Client: The site I care about has a loop tyrosine, with prolines and leucines elsewhere on its surface. The target is a GCN5 family acetyltransferase from an unclassified Marinomonas, or possibly one domain of it.

Target sequence: MEIRKITEIRSDVQHLLNESDLYMQALYPDESNHMETQSTLLNDSTDLIGIFLEDELAAIGAVKRFKSKDSYGEIKRIYVPEKQRGKGLSKVIMSHLHQFLIQDGIPIARLETGIYQPEAIGLYKSLGYRECEPFGEYQLDPLSIFMVKTLTK

Starting minibinder, which receives all the edits: GLSEAEKKAIVKFLIKLGRALQILLQALRRSGEDYEELMEEVKAMIDAVLEAIAIVTGKAPPYRQYREAQQ

Co-folded model of the target and the binder:
């Protein structure tokens, strides 16, 4: 298992991003889709990482930093293809993204997820996230759940 | 049936309605008064809004499909 910071969107990363987009589009109307656009995943405020198993990209995830008001990182683009699920890869990604925030002195992680993703919600709760009010530019949406975790150490 | 433009307009309205019901639920919870019965009605209205969105979009709540996979 190797974790790499992704600095270019190559074909394997592009494929997982496209699969993630299709997955979300099948579950939610466009009016409630809050996915980060691919053009902003490599900007200076964002870290995009991948997990590689025997040189095969097996999972991706990103964190975007918000420092202009209250400091927090927004976890985004967590995606594990179906054939790679059940290996704890989402926990590994989340752990690394949280460490990036801790290293930057950012003590809060936030995320938005959908009500039709109960396994993701369960995972985030097991990692110490709790439900919260919408943050940043998000508004309440009956299809959305917002969650927050205070990071330690 | 409905055109794609009509479906989008209905979904947009339903999302706004659901948001307003969520705001109402939060206000009732924060009031300190015993609104348990009204809060249950508001929760039921939010569920109805979600069901209407699923009907209009044809995107069945994965809850039913998800439960079948668990069996």
């Amino acid at each position: 298992m190797e974790i790499r910071k992704i600095t270019e969107i190559r074909s394997d990363v592009q494929h997982l991003l496209n699969e993630s987009d299709l997955y979300m589009q099948a579950l939610y109307p466009d009016e409630s889709n809050h996915m980060e656009t691919q053009s902003t995943l490599l900007n200076d405020s964002t870290d995009l990482i991948g997990i590689f198993l025997e040189d095969e990209l097996a999972a991706i995830g990103a964190v975007k930093r918000f420092k202009s008001k209250d400091s927090y990182g927004e976890i985004k683009r967590i995606y594990v293809p179906e054939k790679q699920r059940g290996k704890g890869l989402s926990k590994v990604i989340m752990s690394h993204l949280h460490q990036f925030l801790i290293q930057d002195g950012i003590p809060i992680a936030r995320l938005e997820t959908g009500i039709y993703q109960p396994e993701a919600i369960g995972l985030y709760k097991s990692l110490g996230y709790r439900e919260c009010e919408p943050f940043g530019e998000y508004q309440l949406d009956p299809l959305s759940i917002f969650m927050v975790k205070t990071l330690t150490k | 049936g409905l055109s794609e433009a009509e479906k989008k307009a209905i979904v947009k309205f339903l999302i706004k309605l659901g948001r307003a019901l969520q705001i109402l639920l939060q206000a009732l919870r924060r009031s300190g008064e015993d609104y348990e019965e009204l809060m249950e009605e508001v929760k039921a209205m939010i569920d109805a809004v979600l069901e209407a969105i699923a009907i209009v979009t044809g995107k069945a709540p994965p809850y039913r499909q998800y439960r079948e996979a668990q069996q």

Consultant: That tyrosine is the target's Tyr116, which meets the binder's third helix. Every structure and outcome here is a computed prediction, with no experimental measurement behind it.

Client: Does tyrosine in place of Leu50 do anything to binding?

Consultant: Yes, it greatly weakens predicted binding. Leu50, in the second helix, rests against the target's Ile115, Pro142 and Leu143. The variant has no reliable placement, so I can only infer that a bulky, polar-tipped ring fits this hydrophobic patch poorly.

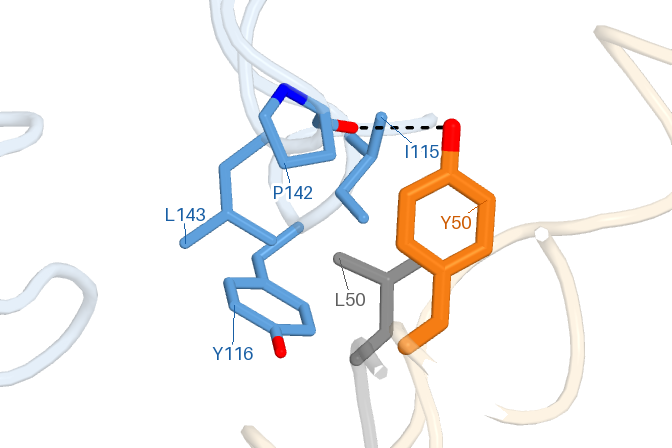
Tyrosine in place of Leu50, with the old side chain gray, the new one orange, and target Ile115, Tyr116, Pro142 and Leu143 blue. These views use one predicted model apiece and draw its polar contacts as dashes; only those that persist from model to model count as bonds in the text.

Client: Is the binder worse than the current lead with tyrosine in place of Lys8, lysine in place of Arg19 and valine in place of Pro61?

Consultant: Yes, it is predicted to bind far worse. Position 8 trades a salt bridge with target Asp30 for a hydrogen bond to Glu31, and position 61 leaves target Tyr116. Lys19 keeps arginine's contacts, but the whole binder shifts, and no single edit can be blamed.

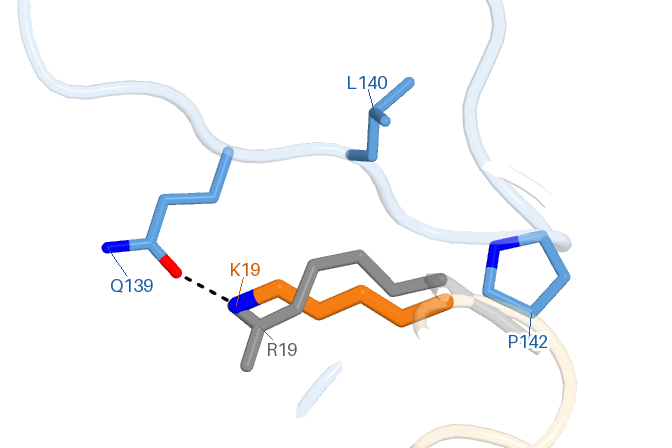
Lysine in place of Arg19, beside target Gln139, Leu140 and Pro142.

Client: Does valine in place of Ile15 leave affinity intact?

Consultant: No, predicted affinity drops. Ile15, in the first helix, lies against target Glu31, while valine only grazes that residue and its surroundings. Being a carbon shorter, it probably fills the space less well.

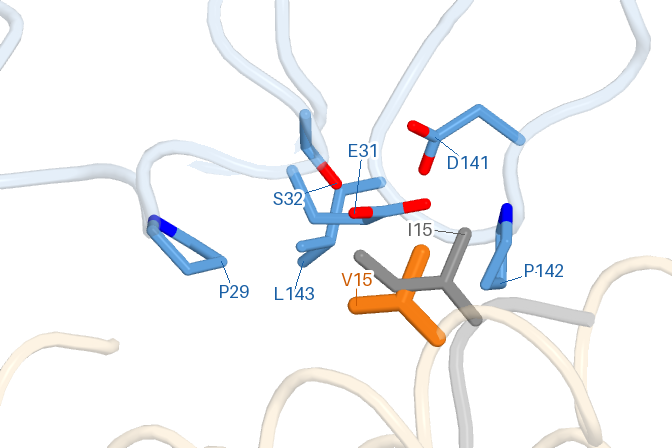
Valine in place of Ile15, among target Pro29, Glu31, Ser32 and Pro142.

Client: Explain whether leucine in place of Lys59 gains or loses affinity.

Consultant: Neither; predicted affinity is about conserved. Lys59, in the third helix, hydrogen-bonds to the target backbone at Gln25 and Tyr28. Leucine gives that up but lies along target Ala26 through Pro29, and this packing may compensate. The starting design remains the current lead.

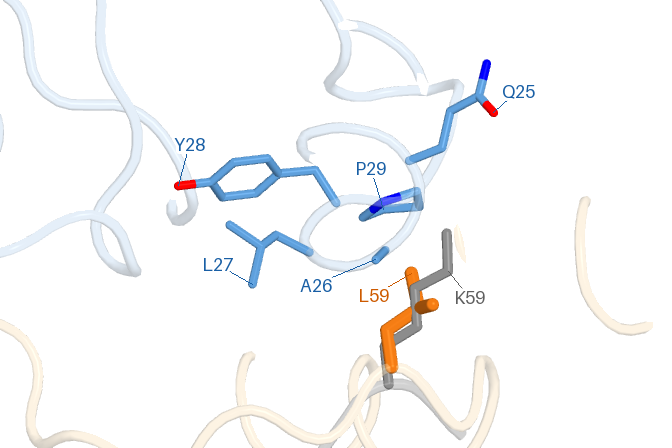
Leucine in place of Lys59, alongside target Gln25 through Pro29.

Client: Does binding change with glutamate in place of Arg19, histidine in place of Gln26 and phenylalanine in place of Tyr66?

Consultant: Yes, it weakens sharply in the prediction. Position 19 loses its hydrogen bond to target Gln139, His26 gains one to target Glu133, and position 66 stays out of steady contact. I suspect the added acid, since this target surface is already acidic, but the edits come together.

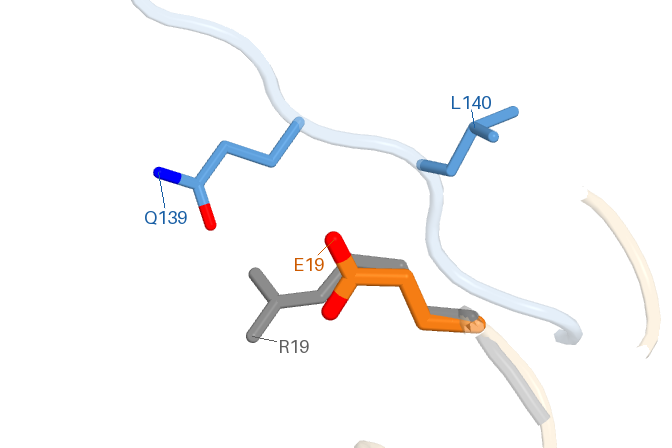
Glutamate in place of Arg19, near target Gln139 and Leu140.

Client: Does lysine in place of Ile15 make a worse binder than the current lead?

Consultant: Yes, a far worse one, as modelled. Packing against target Glu31 gives way to hydrogen bonds with its backbone and Ser32, plus a salt bridge to Asp141. Those look attractive, but may not repay the cost of pulling a charge out of water.

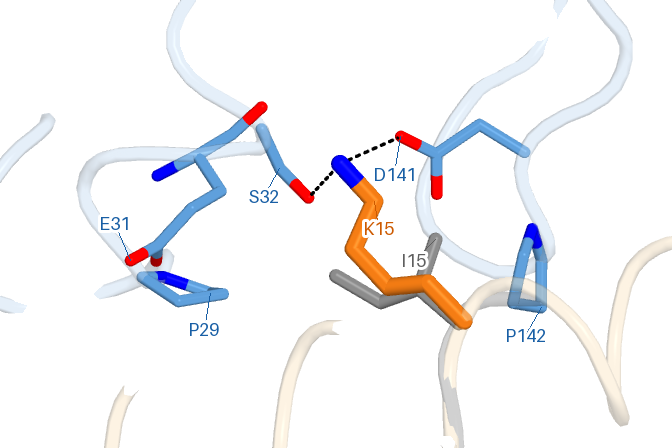
Lysine in place of Ile15, near target Glu31, Ser32 and Asp141.

Client: Is affinity intact with tyrosine in place of Gly18, asparagine in place of Arg19 and alanine in place of Gln22?

Consultant: No, predicted affinity falls steeply, and no dependable pose emerges. In the current lead, these first-helix residues face the target loop from Gln139 to Pro142. A ring replacing glycine could crowd that loop, while the shorter side chains could lose hold of it.

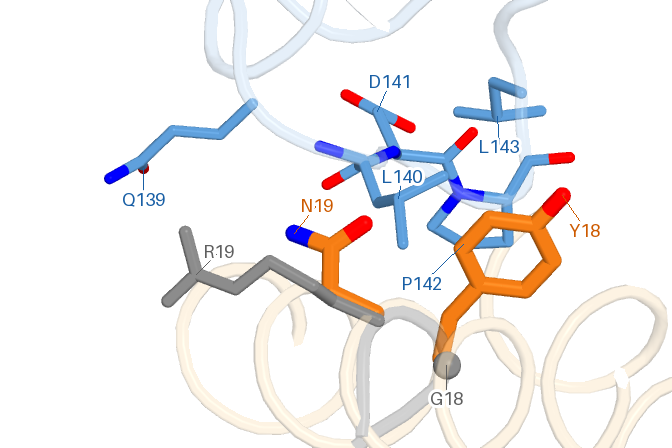
Asparagine in place of Arg19 and tyrosine in place of Gly18, overlaid on the earlier pose by target Gln139 through Leu143.

Client: Is affinity gained or lost with lysine in place of Val11 and histidine in place of Arg30?

Consultant: Much is lost in the prediction. Val11 sits against target Pro29, and Arg30 forms a salt bridge with target Glu133. The variant's pose is too uncertain to interpret, though a charged residue seems a poor partner for proline's nonpolar ring.

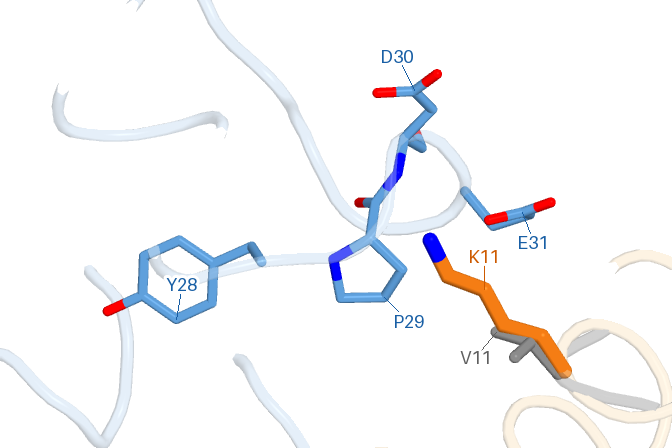
Lysine in place of Val11, overlaid on the earlier pose by target Tyr28 through Glu31.

Client: Do arginine in place of Gln26, proline in place of Gln65 and lysine in place of Glu68 affect binding?

Consultant: Not really, the set is predicted to be neutral and is not kept. Where glutamine only brushes the target, Arg26 forms a salt bridge with Glu133 and lies on Leu140. Pro65 reaches target Ile115, and position 68 stays clear. Gains and costs may be cancelling.

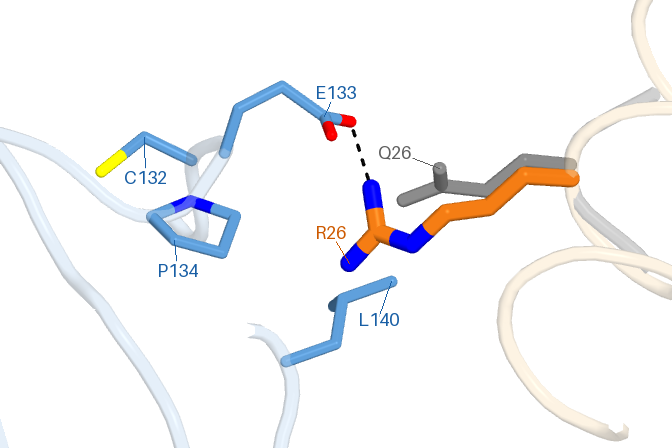
Arginine in place of Gln26, near target Glu133 and Leu140.

Client: Is the binder worse with lysine in place of Arg30 and aspartate in place of Tyr66?

Consultant: No, it is expected to bind about the same. The salt bridge from position 30 to target Glu133 disappears, which suggests it is dispensable. Neither residue at position 66 holds a steady contact.

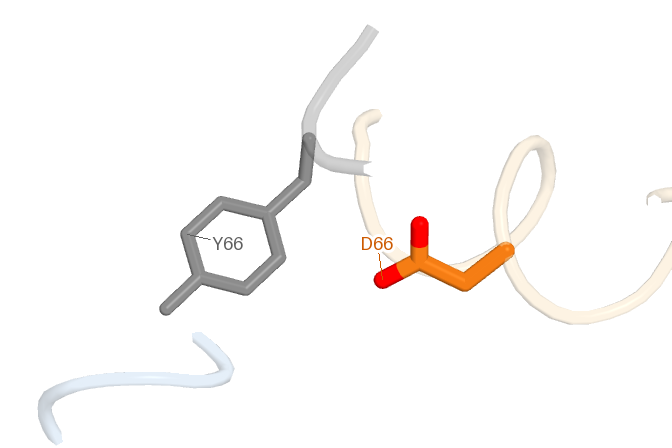
Aspartate in place of Tyr66, with the old binder overlaid on the new pose and no target residue close enough to draw.

Client: Does asparagine in place of Gln26 preserve affinity?

Consultant: Yes, computed affinity is essentially intact. Both amides merely skim target Glu133 and Leu140, so shortening the side chain has little to disturb. The current lead is unchanged.

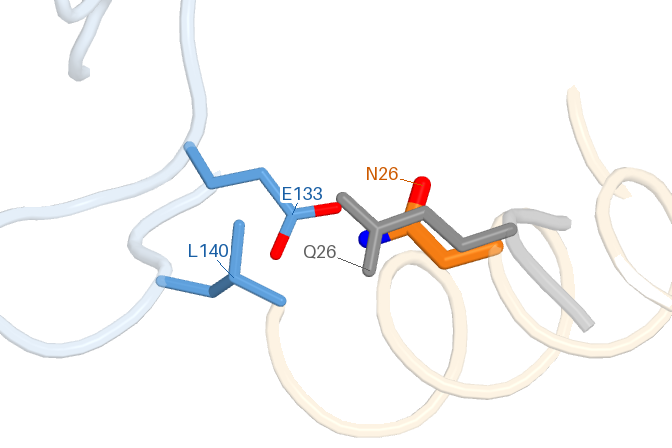
Asparagine in place of Gln26, near target Glu133 and Leu140.

Client: Explain whether affinity rises or falls with methionine in place of Ile15, glutamate in place of Gln22 and lysine in place of Tyr66.

Consultant: It falls a long way in the prediction. Met15 moves off target Glu31 toward Ser32, Pro142 and Leu143. Position 22 loses target Pro142 and its hydrogen bond to the Asp141 backbone; charged glutamate lacks glutamine's side-chain donor. Position 66 remains unengaged, so I suspect the other two.

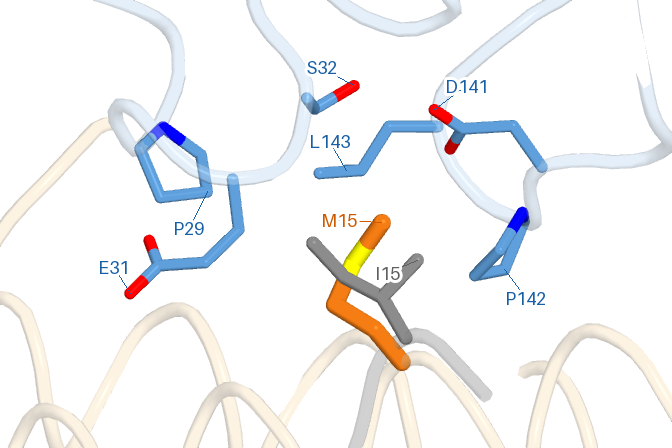
Methionine in place of Ile15, among target Glu31, Ser32, Pro142 and Leu143.

Client: Does leucine in place of Arg19 do anything to binding?

Consultant: Yes, it weakens predicted binding. Leucine still touches target Leu140 but cannot hydrogen-bond to Gln139. The binder shifts, and its Gln22 loses the backbone bond to target Asp141. Arginine's long polar reach may help seat this helix.

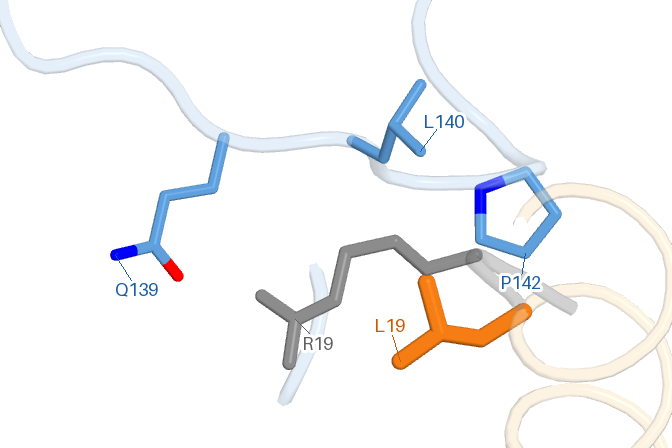
Leucine in place of Arg19, beside target Gln139, Leu140 and Pro142.

Client: Is the binder worse than the current lead with methionine in place of Leu50?

Consultant: Yes, it is modelled to bind worse. Methionine meets the same target residues, Ile115, Pro142 and Leu143, so the contacts don't explain the loss. Leucine's compact, branched shape may simply fit better.

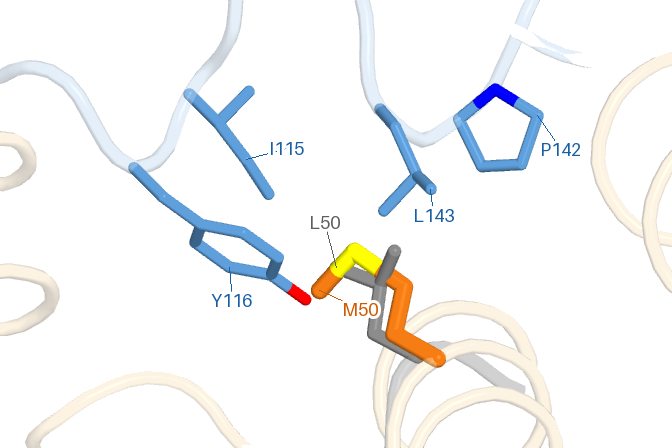
Methionine in place of Leu50, by target Ile115, Tyr116, Pro142 and Leu143.

Client: Does affinity hold with isoleucine in place of Arg19 and glutamate in place of Pro62?

Consultant: No, predicted affinity drops. As with leucine at position 19, the hydrogen bonds to target Gln139 and Asp141 go. Position 62 also loses its contact with target Leu27, so either edit could contribute.

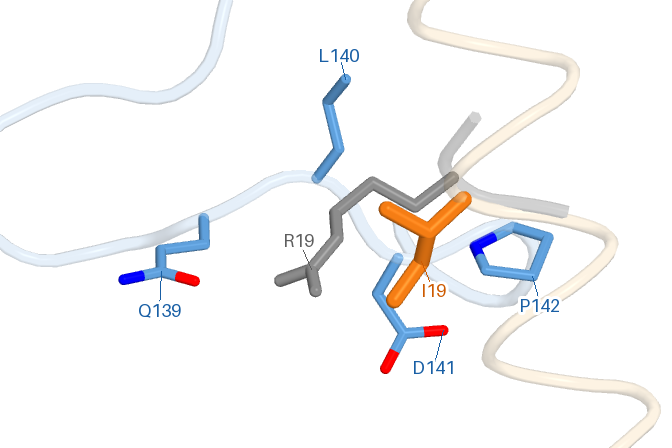
Isoleucine in place of Arg19, beside target Gln139 through Pro142.

Client: Do methionine in place of Ile15 and isoleucine in place of Arg30 gain or lose affinity?

Consultant: They lose a great deal of predicted affinity. Met15 again leaves target Glu31 for Ser32, Pro142 and Leu143, and Ile30 cannot pair with target Glu133. That salt bridge seems dispensable from the Lys30 trial, which points toward methionine without isolating it.

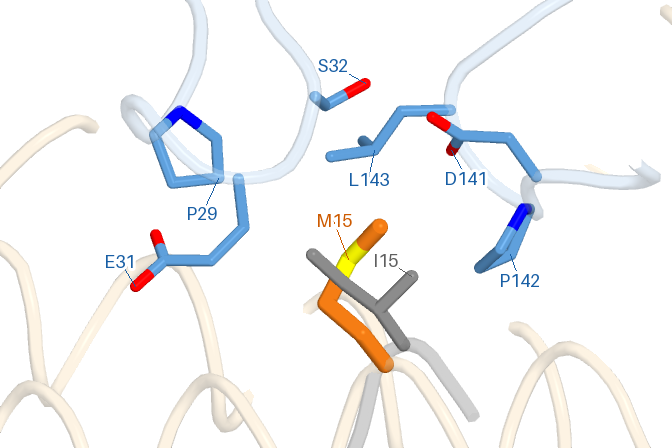
Methionine in place of Ile15, near target Glu31, Ser32, Pro142 and Leu143.

Client: Does binding respond to glutamine in place of Lys59, leucine in place of Pro62 and glutamate in place of Gln65?

Consultant: Yes, predicted binding strengthens, and this becomes the current lead. Gln59 now hydrogen-bonds to the target backbone at Ala26, and Leu62 trades target Leu27 for Tyr116, which Gln59 also touches. Glu65 has no steady partner, while binder Tyr66 reaches target Ile115. Covering the tyrosine's ring plausibly helps, but the credit belongs to the set.

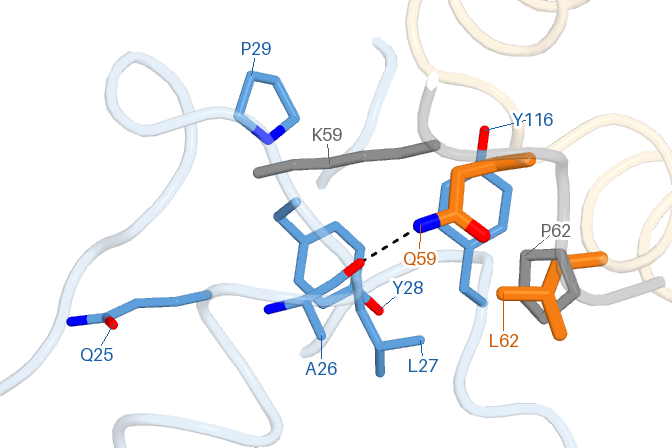
Glutamine in place of Lys59 and leucine in place of Pro62, by target Ala26, Leu27 and Tyr116.

Client: Does arginine in place of Gln26 make a worse binder than this current lead?

Consultant: No, it is predicted to bind better, and it carries forward. Arginine turns a glancing contact into a salt bridge with target Glu133, its stem resting on Leu140. Here the edit stands alone; in the earlier neutral trial, its companions or the different third helix may have masked the benefit.

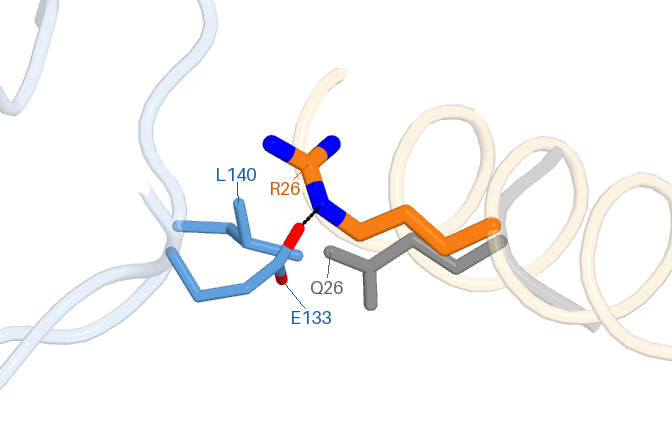
Arginine in place of Gln26, beside target Glu133 and Leu140.

Client: Do serine in place of Thr57 and leucine in place of Ala69 leave affinity intact?

Consultant: No, predicted affinity actually increases, and both are kept. Neither old residue has a steady contact. Ser57 just brushes target Tyr116, while Leu69 reaches Pro118 and Ile121 on a target helix. That hydrophobic reach is the likelier cause, though it isn't isolated. Meanwhile, binder Ile15 moves onto target Pro29 and Pro142, and binder Gln22 loses its backbone bond.

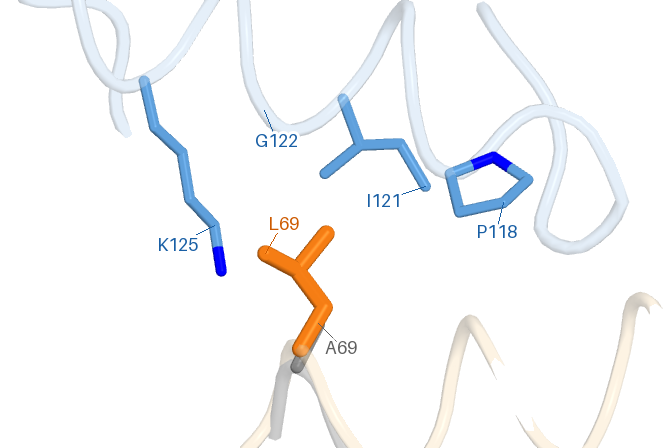
Leucine in place of Ala69, with the old binder overlaid on the new pose, near target Pro118, Ile121, Gly122 and Lys125.

Client: Which design is best overall?

Consultant: This last one, carrying Arg26, Ser57, Gln59, Leu62, Glu65 and Leu69. It is predicted to bind far better than the start, with a confidently modelled interface.

Its sequence is: GLSEAEKKAIVKFLIKLGRALQILLRALRRSGEDYEELMEEVKAMIDAVLEAIAIVSGQAPLYREYRELQQ

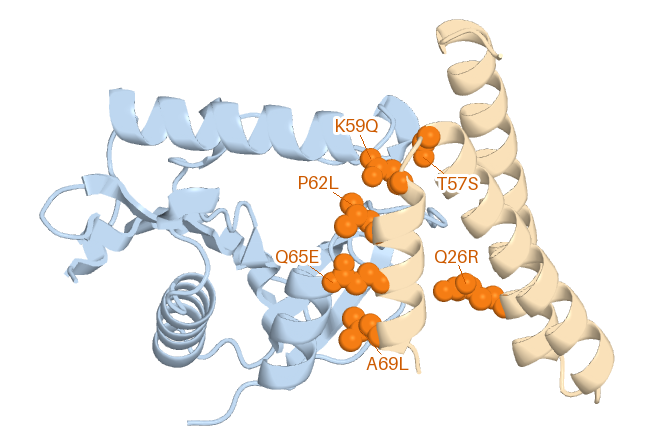
The final complex, with the target pale blue, the binder pale orange and side chains that differ from the start as orange spheres.

Client: So what does this target want from a binder?

Consultant: The predictions favor closely fitted hydrophobic side chains with polar ones around them. Binder Ile15 and Leu50 meet target Pro142, and binder Val11 meets Pro29. Along the target's Glu133 to Pro142 stretch, they favor arginine at binder position 26 for the salt bridge, along with Arg19 and Gln22, although those two end up packing without their original hydrogen bonds.

In the third helix, the favored combination has Gln59 bonding to target backbone, with Leu62, Tyr63, Tyr66 and Leu69 covering the target patch of Ile115, Tyr116, Pro118 and Ile121. Binder Glu65 lies close to target Glu119, so its charge may be no asset.

The predictions argue against shortening or charging position 15, putting tyrosine or methionine at 50, and making 19 hydrophobic, even when the replacement offers new contacts.